The target was a probable molybdenum cofactor guanylyltransferase from the Bacteroidota/Chlorobiota group, and the sequence used may be only one domain of it. Enzymes of this type attach a nucleotide to the molybdenum cofactor.

Target sequence: MKNRTLYILCGGESRRMGQDKALLQIQGKSFLEHIIERTLPIFDSVTLLTGGRSLSTDIRQIPDAMPDVGPLGGILAALHDTQADSIALLPVDLPLISDESLHTLNAPIDKNLDARLAQSTDRIQPLCGIYHIRITGKLEQYLQSGNRAVMGFMEEINCGYFSVSEEEIRNINTPEEYRKFI

Starting binder, a minibinder of 66 residues: QYTPRQIRFIRLIFIYFANEAWEEFVDAGDEENAAEIEAMLEEHDGLEDDEDVVQIARDFLDRFYP

The predicted pose of the binder on its target:
């Protein structure tokens, strides 16, 4: 059975974990190194979507397919890069994602779905999911038309979901959110 | 009680906000506040106790984001 490549989104939408900040050190190990260590045992390979920046790491990196279009540019690059029928996508700023959810990202997608996205009781995390390569042409047209909104694109394709806890997809974007977490 | 992954996340978020606040103070010419943040970052790097890690993050927030 063939495992898939995980694509880790390192730029654009990670307002707090932007390109250079993925290299911030925690006791001698970068945040990026921590997430890579968790994911390499599960997936056949890991590739970083860096938006055109070069990160100091041995892990394979590819740039966005189009400049300045946000995370959909990274998704399009991954769709062009893969030799499989689908891609698995994970933002670098979800360190609390469970091992069970990572295994779900490695599982086959239902053949009548275009994407299968992480969903908590409260919300969808569209950047954590599986995308079938059949969406590539539609995504190209969406971006060429000047659209950039991730959820706007998801409304144009057939999405399914897998359940995660709210903690697994927790983003902390403000000091107020941080204060509530601690 | 926090898991080891949660503690790493708490550390990352502290470093991120501390660096952002530091940059704002440096840009504003506020050397005193920039130096205070530098001292907190240096102290944080040496902490090994989970309770101390959480406490320095709370102290930082209380001081700079009341």
């Amino acid at each position: 059975m063939k495992n898939r490549t995980l694509y880790i989104l390192c730029g654009g939408e990670s307002r707090r974990m932007g390109q250079d900040k993925a290299l911030l050190q925690i006791q001698g190990k970068s945040f990026l190194e921590h997430i890579i260590e968790r994911t390499l045992p599960i997936f056949d390979s890991v590739t970083l979507l860096t938006g055109g920046r070069s990160l100091s790491t041995d892990i394979r990196q590819i740039p966005d397919a189009m400049p300045d279009v946000g995370p959909l540019g990274g998704i399009l690059a991954a769709l062009h890069d893969t030799q499989a029928d689908s891609i698995a996508l994970l933002p670098v700023d979800l360190p609390l994602i469970s091992d069970e959810s990572l295994h779900t990202l490695n599982a086959p997608i239902d053949k009548n779905l275009d994407a299968r996205l992480a969903q908590s009781t409260d919300r969808i995390q569209p950047l954590c999911g599986i995308y079938h390569i059949r969406i590539t042409g539609k995504l190209e047209q969406y971006l060429q038309s000047g659209n950039r909104a991730v959820m706007g694109f998801m409304e144009e394709i057939n999405c399914g979901y897998f359940s995660v806890s709210e903690e697994e997809i927790r983003n902390i974007n403000t000091p107020e959110e941080y204060r509530k977490f601690i | 009680q926090y898991t080891p992954r949660q503690i790493r996340f708490i550390r990352l978020i502290f470093i991120y906000f501390a660096n952002e606040a530091w940059e704002e103070f440096v840009d504003a010419g506020d050397e005193e506040n920039a130096a205070e943040i530098e001292a907190m970052l240096e102290e944080h790097d040496g902490l090994e106790d989970d309770e101390d890690v959480v406490q320095i993050a709370r102290d930082f927030l209380d001081r700079f984001y009341p």

Every structure and every verdict on binding below came out of computation; nothing was measured at the bench.

The starting design laid its first helix across the target. On one side of that helix, the binder's Phe9, Ile10, Ile13 and Phe17 covered the target's Pro95, Leu96, Ile172, Pro175, Tyr178 and Phe181. On another, Leu12 and Ile15 met the target's Leu24, with Leu12 also reaching Ile26 and Phe31. The third helix added Ala57, Arg58 and Leu61 around the target's Tyr178, Arg179 and Ile182. Near the binder's ends, the Tyr2 side chain hydrogen-bonded to the backbone of the target's Ile182, while Tyr65 packed against Pro175 and used its own backbone to bond Arg179. This design was the first reference.

The first variant carried three swaps, all at the interface: tyrosine 2 to phenylalanine, leucine 12 to tyrosine and phenylalanine 14 to leucine. It was less likely to bind than the reference, by the model. Phe2 lost the hydrogen bond to Ile182 and packed on Phe181 and Ile182 instead. Tyr12 gave up Leu24 but gained packing and a hydrogen bond at His34. Leu14 kept its contacts with Tyr178. The lost polar contact at position 2 may have contributed, though the swaps were not separated. The starting design stayed the reference.

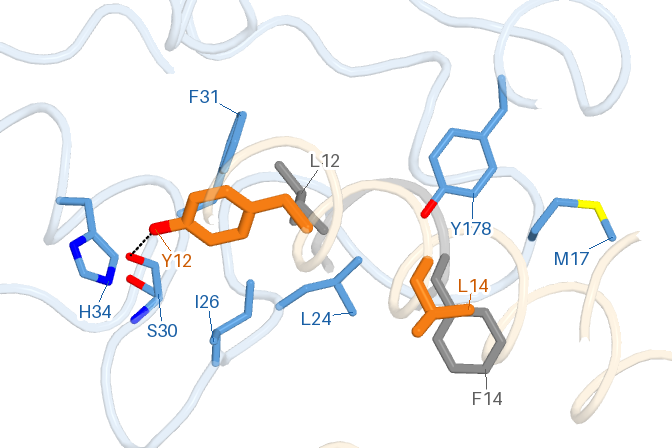
Close-up of leucine 12 to tyrosine and phenylalanine 14 to leucine, with old side chains gray, new ones orange and target residues blue, including Phe31, His34 and Tyr178. Dashes in these pictures mark polar contacts in a single prediction; the description keeps to bonds found in a majority of the models.

The second variant, again built on the starting design, combined arginine 8 to threonine, leucine 12 to tyrosine and isoleucine 13 to leucine. It scored above the reference and replaced it. Tyr12 kept Leu24, Ile26 and Phe31 in reach, and added packing on Lys21 and hydrogen bonds to the backbone of Lys21 and Ala22. Leu13 still packed on Ile172 and Tyr178, while Thr8 touched His34 only lightly. Tyrosine plausibly suited this mixed patch because it offers both an aromatic ring and a polar group.

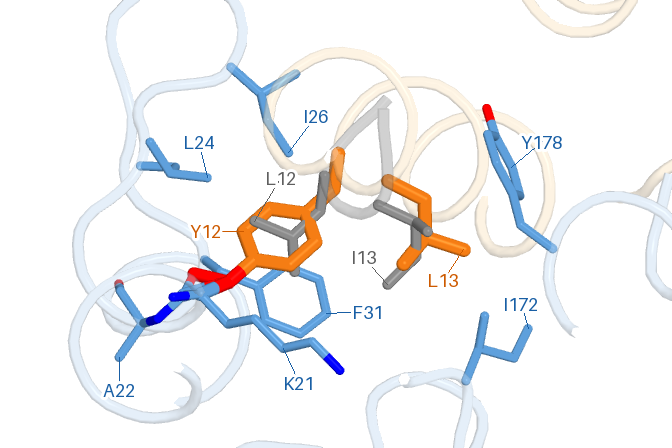
Close-up of leucine 12 to tyrosine and isoleucine 13 to leucine, near the target's Lys21, Ala22, Phe31, Ile172 and Tyr178.

From that reference came a variant with isoleucine 10 to arginine, tyrosine 12 to lysine and phenylalanine 17 to isoleucine. The predicted effect was strongly negative, and the model could not place the complex with confidence, so no new contacts can be read. In the reference, Ile10 had packed on Tyr178, Phe181 and Ile182, and Phe17 on the stretch from Asn173 to Pro175 and on Tyr178. A charged arginine probably fitted poorly in Ile10's greasy setting. The reference was unchanged.

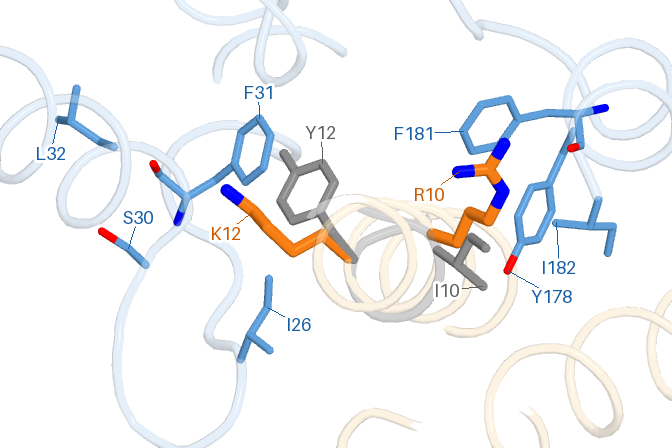
Close-up of tyrosine 12 to lysine and isoleucine 10 to arginine, laid onto the earlier design's pose near the target's Phe31, Tyr178 and Phe181.

Next, four swaps were made together: tyrosine 12 to glutamine, tyrosine 16 to arginine, leucine 61 to isoleucine and tyrosine 65 to phenylalanine. The modelled interaction became far weaker, and the reference stood. The binder shifted on the target. Gln12 kept Phe31 but lost Lys21, Leu24 and Ile26; Arg16 left Met17, Lys21 and Leu24 for Gln27 and the backbone of Ile172. Positions 61 and 65 kept their contacts. Replacing two aromatic side chains on the first helix with non-aromatic ones probably loosened its grip.

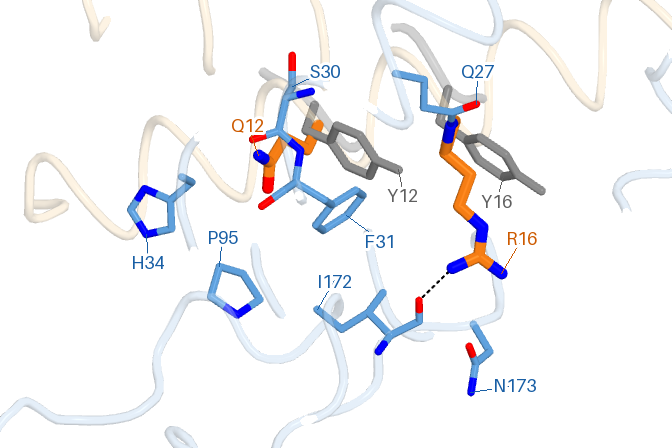
Close-up of tyrosine 12 to glutamine and tyrosine 16 to arginine, near the target's Gln27, Ser30, Phe31 and Ile172.

Another variant took phenylalanine 9 to threonine, leucine 61 to phenylalanine and tyrosine 65 to phenylalanine. It scored far below the reference, which was kept. Phe9 had reached Phe31, Pro95, Leu96, Ile172 and Phe181; Thr9 no longer touched Phe31 or Ile172. Phe61 lost its packing and backbone bond at Arg179, while Phe65 matched Tyr65 contact for contact. The smaller threonine likely left part of the greasy pocket unfilled.

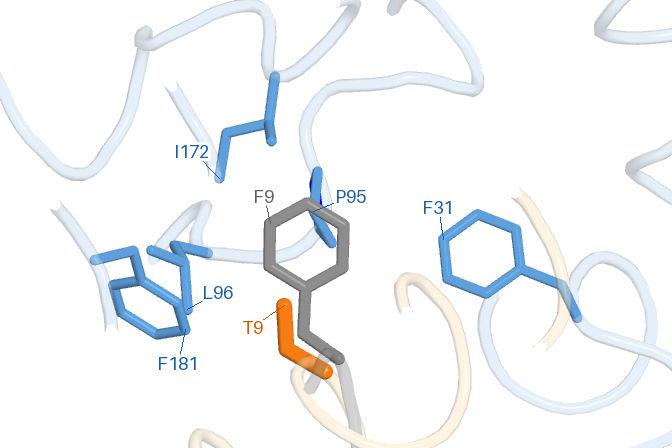
Close-up of phenylalanine 9 to threonine, near the target's Phe31, Pro95, Leu96, Ile172 and Phe181.

Leucine 13 to tyrosine, phenylalanine 14 to glutamate, valine 54 to tryptophan and tyrosine 65 to alanine were then tried on the same reference. The combination was predicted to be very harmful and gave no trustworthy placement. Leu13 had packed on Ile172 and Tyr178, Val54 had brushed Ile182, and Tyr65 had covered Pro175. Tyrosine and tryptophan are much bulkier than the residues they replaced, so crowding is possible, but the contacts cannot settle it. The reference remained.

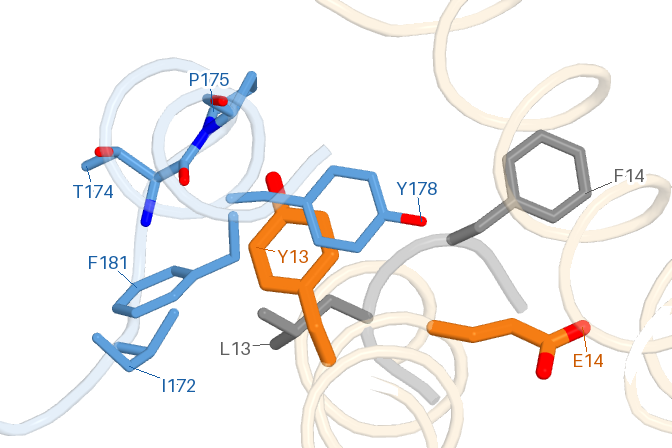
Close-up of leucine 13 to tyrosine and phenylalanine 14 to glutamate, near the target's Ile172, Pro175, Tyr178 and Phe181.

The following variant held tyrosine 12 to phenylalanine, phenylalanine 17 to leucine and leucine 61 to phenylalanine. It was much less likely to bind, by the model, and again lacked a reliable pose. Phe12 kept the ring but could not supply the side-chain hydrogen bonds that Tyr12 had made to the backbone of Lys21 and Ala22, which may be part of the loss. The reference did not change.

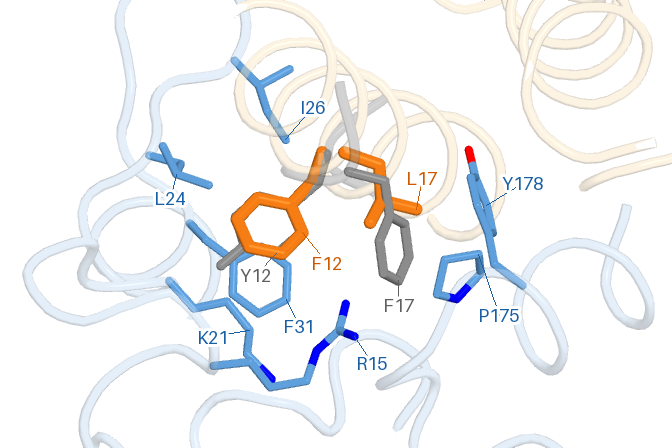
Close-up of tyrosine 12 to phenylalanine and phenylalanine 17 to leucine, near the target's Lys21, Leu24, Phe31, Pro175 and Tyr178.

Arginine 5 to lysine, alanine 57 to leucine and tyrosine 65 to arginine came next. The predicted effect was heavily negative, with the binder's position left uncertain and the reference retained. Arg5 had formed a salt bridge with Asp99 while sitting near the like-charged Arg38; Ala57 had packed on Tyr178. Arginine at position 65 put a positive charge near the target's Arg179, a plausible source of repulsion.

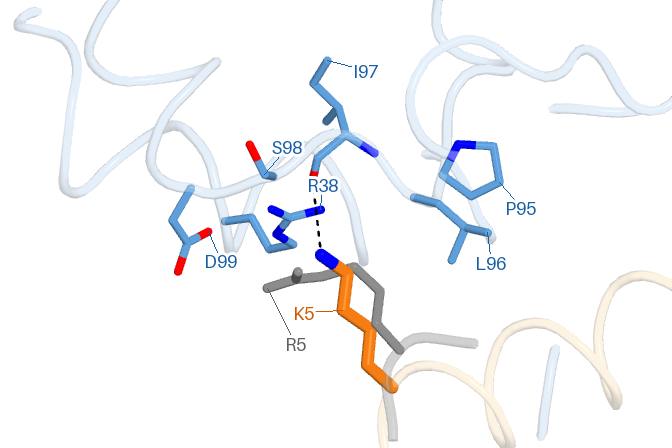
Close-up of arginine 5 to lysine, near the target's Arg38, Leu96 and Asp99.

A further variant joined phenylalanine 9 to glutamine, arginine 58 to tyrosine and tyrosine 65 to valine. It scored below the reference, which carried on. Gln9 still met Pro95, Leu96 and Phe181 but lost Phe31 and Ile172. Tyr58 and Val65 preserved the contacts of the residues they replaced. Polar glutamine was probably a poor match for the largely greasy surroundings of position 9.

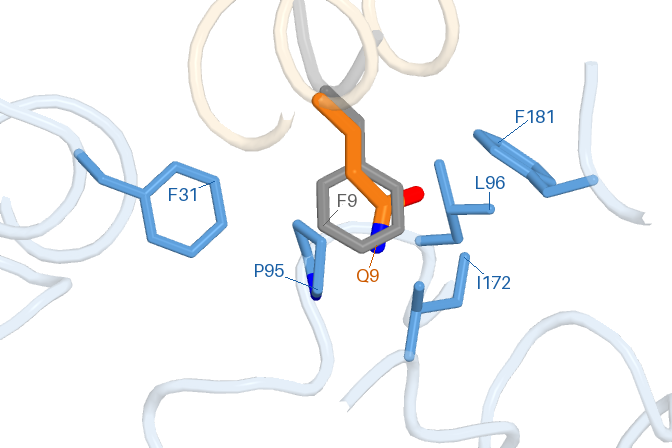
Close-up of phenylalanine 9 to glutamine, near the target's Phe31, Pro95, Leu96, Ile172 and Phe181.

Tyrosine 2 to phenylalanine, glutamine 6 to glutamate and phenylalanine 9 to leucine made up the next variant. The modelled interaction got weaker, so the reference held. Phe2 lost the hydrogen bond to Ile182, Glu6 lost the one to Glu167, and Leu9 no longer reached Phe31 or Ile172. Leucine is greasy but has no aromatic ring, which may matter at position 9.

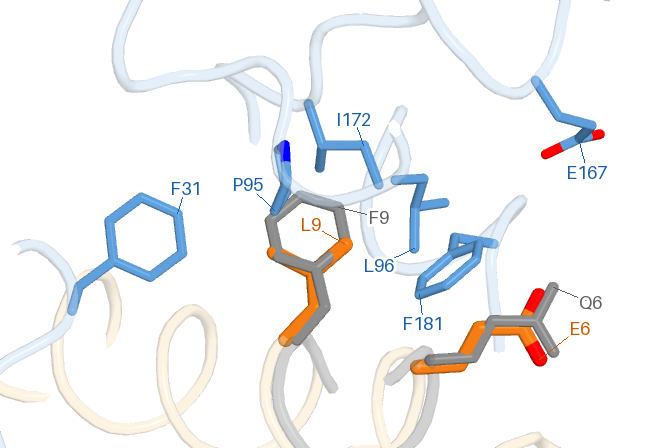
Close-up of phenylalanine 9 to leucine and glutamine 6 to glutamate, near the target's Phe31, Leu96, Glu167 and Ile172.

Then arginine 11 to serine, phenylalanine 14 to tyrosine, leucine 61 to valine and aspartate 62 to serine were swapped together. This was predicted to be harmful, and the reference stayed. Ser11 barely reached Ile26, and Val61 lost Pro175 and its backbone bond to Arg179. Tyr14 gained packing on Tyr178, and Glu48 picked up contacts with Ile26 and Gln27, yet neither brought a better score. Valine's smaller size may explain the thinner contact at position 61.

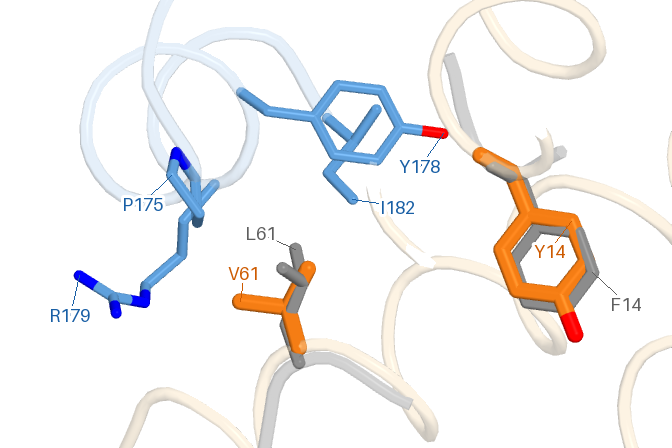
Close-up of leucine 61 to valine and phenylalanine 14 to tyrosine, near the target's Pro175, Tyr178 and Arg179.

On the same reference, arginine 5 to lysine, tyrosine 12 to asparagine and glutamate 20 to aspartate were combined. The variant scored far below the reference, without a dependable pose, and was set aside. Tyr12 had been packed among Lys21, Leu24, Ile26 and Phe31, and Glu20 had paired with the target's Arg16. Small, polar asparagine probably could not cover Tyr12's patch.

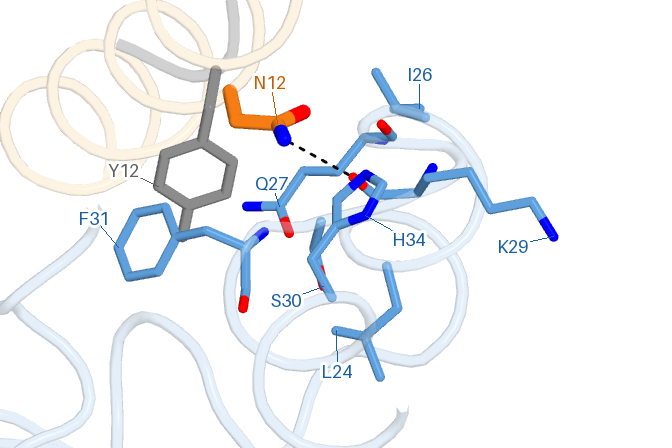
Close-up of tyrosine 12 to asparagine, near the target's Leu24, Ile26, Ser30 and Phe31.

The next swaps were tyrosine 2 to valine, aspartate 62 to tyrosine and tyrosine 65 to asparagine. Binding was predicted to be less likely, and the reference was kept. Val2 lost all steady contact with the target, and Tyr62 found none. Asn65 kept Pro175 and the backbone bond to Arg179, but Leu61's own backbone bond there disappeared. Valine cannot make the side-chain hydrogen bond that Tyr2 made, a likely cost.

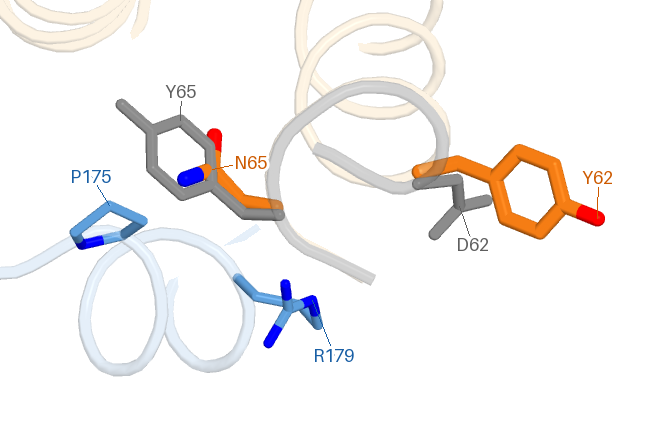
Close-up of tyrosine 65 to asparagine and aspartate 62 to tyrosine, near the target's Pro175 and Arg179.

Phenylalanine 9 to tyrosine, glutamate 24 to aspartate and arginine 58 to histidine followed. This variant was more likely to bind, by the model, and became the reference. Tyr9 kept every packing contact of Phe9. Position 24 faced no target residue before or after, and His58 still packed on Ile182 but lost the hydrogen bond to its backbone. Elsewhere, Arg11 and Leu47 gained contacts with Gln27. Keeping an aromatic ring at position 9 probably preserved the fit; the source of the gain is unclear.

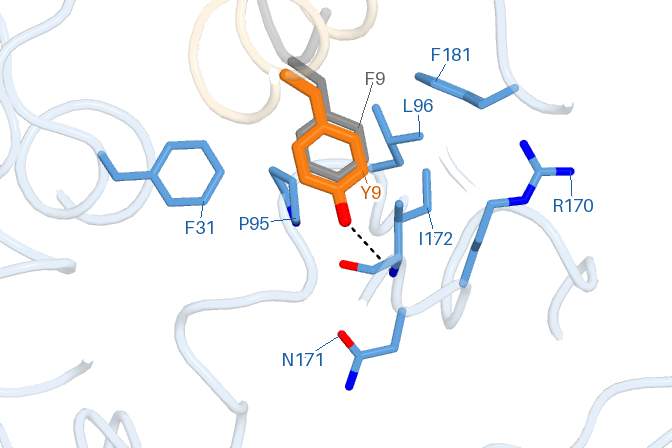
Close-up of phenylalanine 9 to tyrosine, near the target's Phe31, Leu96, Ile172 and Phe181.

Built on that new reference, a variant took leucine 13 to asparagine, phenylalanine 14 to valine, phenylalanine 17 to asparagine and aspartate 62 to leucine. The predicted effect was severely negative, and no believable placement emerged. Leu13 and Phe17 had both packed on Ile172 and Tyr178, with Phe17 also covering Asn173 to Pro175. Two polar asparagines probably suited this greasy strip badly. The reference was untouched.

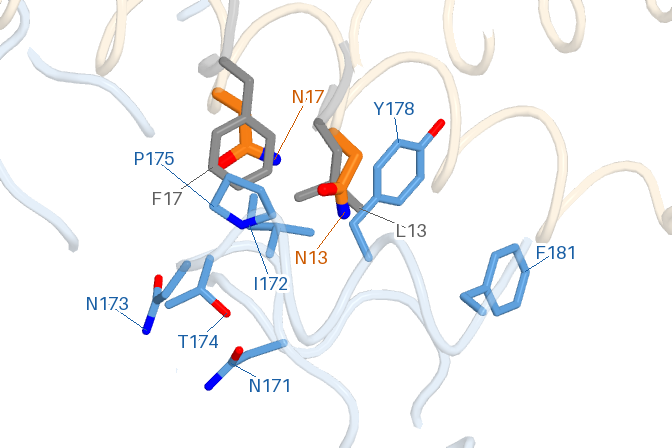
Close-up of phenylalanine 17 to asparagine and leucine 13 to asparagine, near the target's Ile172, Pro175, Tyr178 and Phe181.

The last variant had arginine 5 to alanine, glutamine 6 to glutamate, glycine 46 to arginine and histidine 58 to arginine. It scored above the reference and took its place. Ala5 gave up the salt bridge with Asp99 but also the like charge near Arg38. Glu6 kept Leu96 and Phe181 while sitting near the like-charged Glu167, Arg46 touched nothing on the target, and Arg58 regained the hydrogen bond to Ile182's backbone. That recovered bond may have helped, though no swap was tested alone.

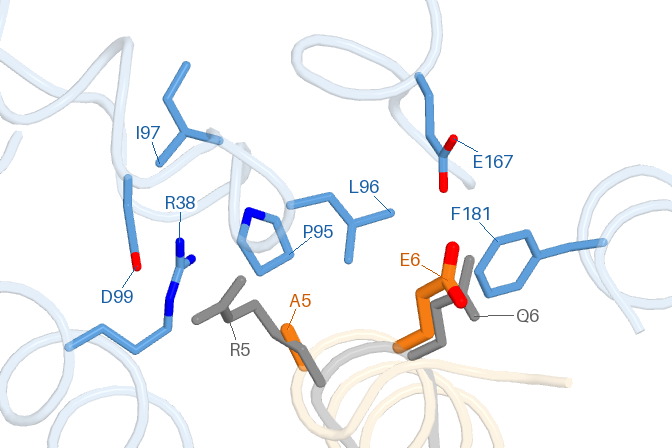
Close-up of arginine 5 to alanine and glutamine 6 to glutamate, near the target's Arg38, Leu96, Asp99 and Glu167.

This last reference was the best design overall, predicted to bind far better than the start, with a confident modelled interface.

Best design: QYTPAEITYIRYLFIYFANEAWEDFVDAGDEENAAEIEAMLEEHDRLEDDEDVVQIARDFLDRFYP

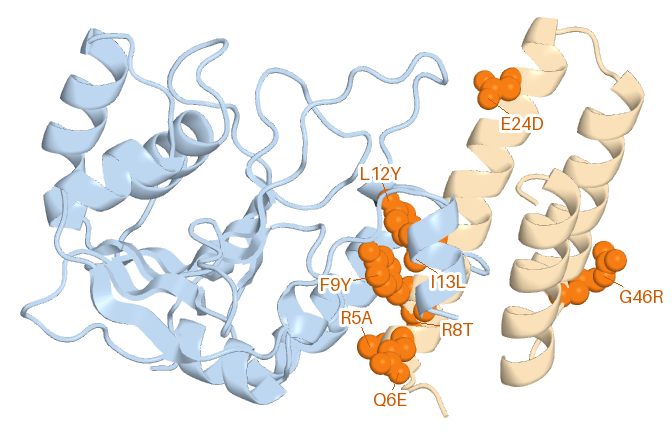
The whole final complex, with the target pale blue, the binder pale orange and the side chains that differ from the start shown as orange spheres.

Taken together, the predictions favored a first helix that stays greasy and aromatic where it meets the target. Position 9 called for an aromatic ring against Phe31, Pro95, Leu96, Ile172 and Phe181: tyrosine was in an improved variant, while threonine, glutamine and leucine all came in weaker ones. Position 12 favored tyrosine beside Lys21, Leu24 and Phe31, although tyrosine there also appeared in one losing combination; lysine, glutamine, phenylalanine and asparagine did no better. Leucine served at position 13 and phenylalanine at 17, both against Ile172 and Tyr178, and no replacement of Phe17 was in a winning variant. Isoleucine 10 and Tyr16 were each challenged only by arginine, in variants that fell far behind.

On the third helix and at the ends, the predictions favored keeping Leu61 near Pro175 and Arg179, a side chain at 58 that can hydrogen-bond to Ile182's backbone, and tyrosine at 2 for the same purpose. Tyrosine 65 was never improved upon, but several replacements kept its contacts, so its side chain may matter less than it seems. Position 5 tolerated alanine, and glutamate at 6 appeared in both a losing and a winning variant, so its own effect is open.

What to avoid, on this evidence, is polar or charged side chains in the strip facing Ile172, Tyr178 and Phe181, and trimmed side chains at position 9. Because swaps always came in groups, these remain leanings rather than proven rules.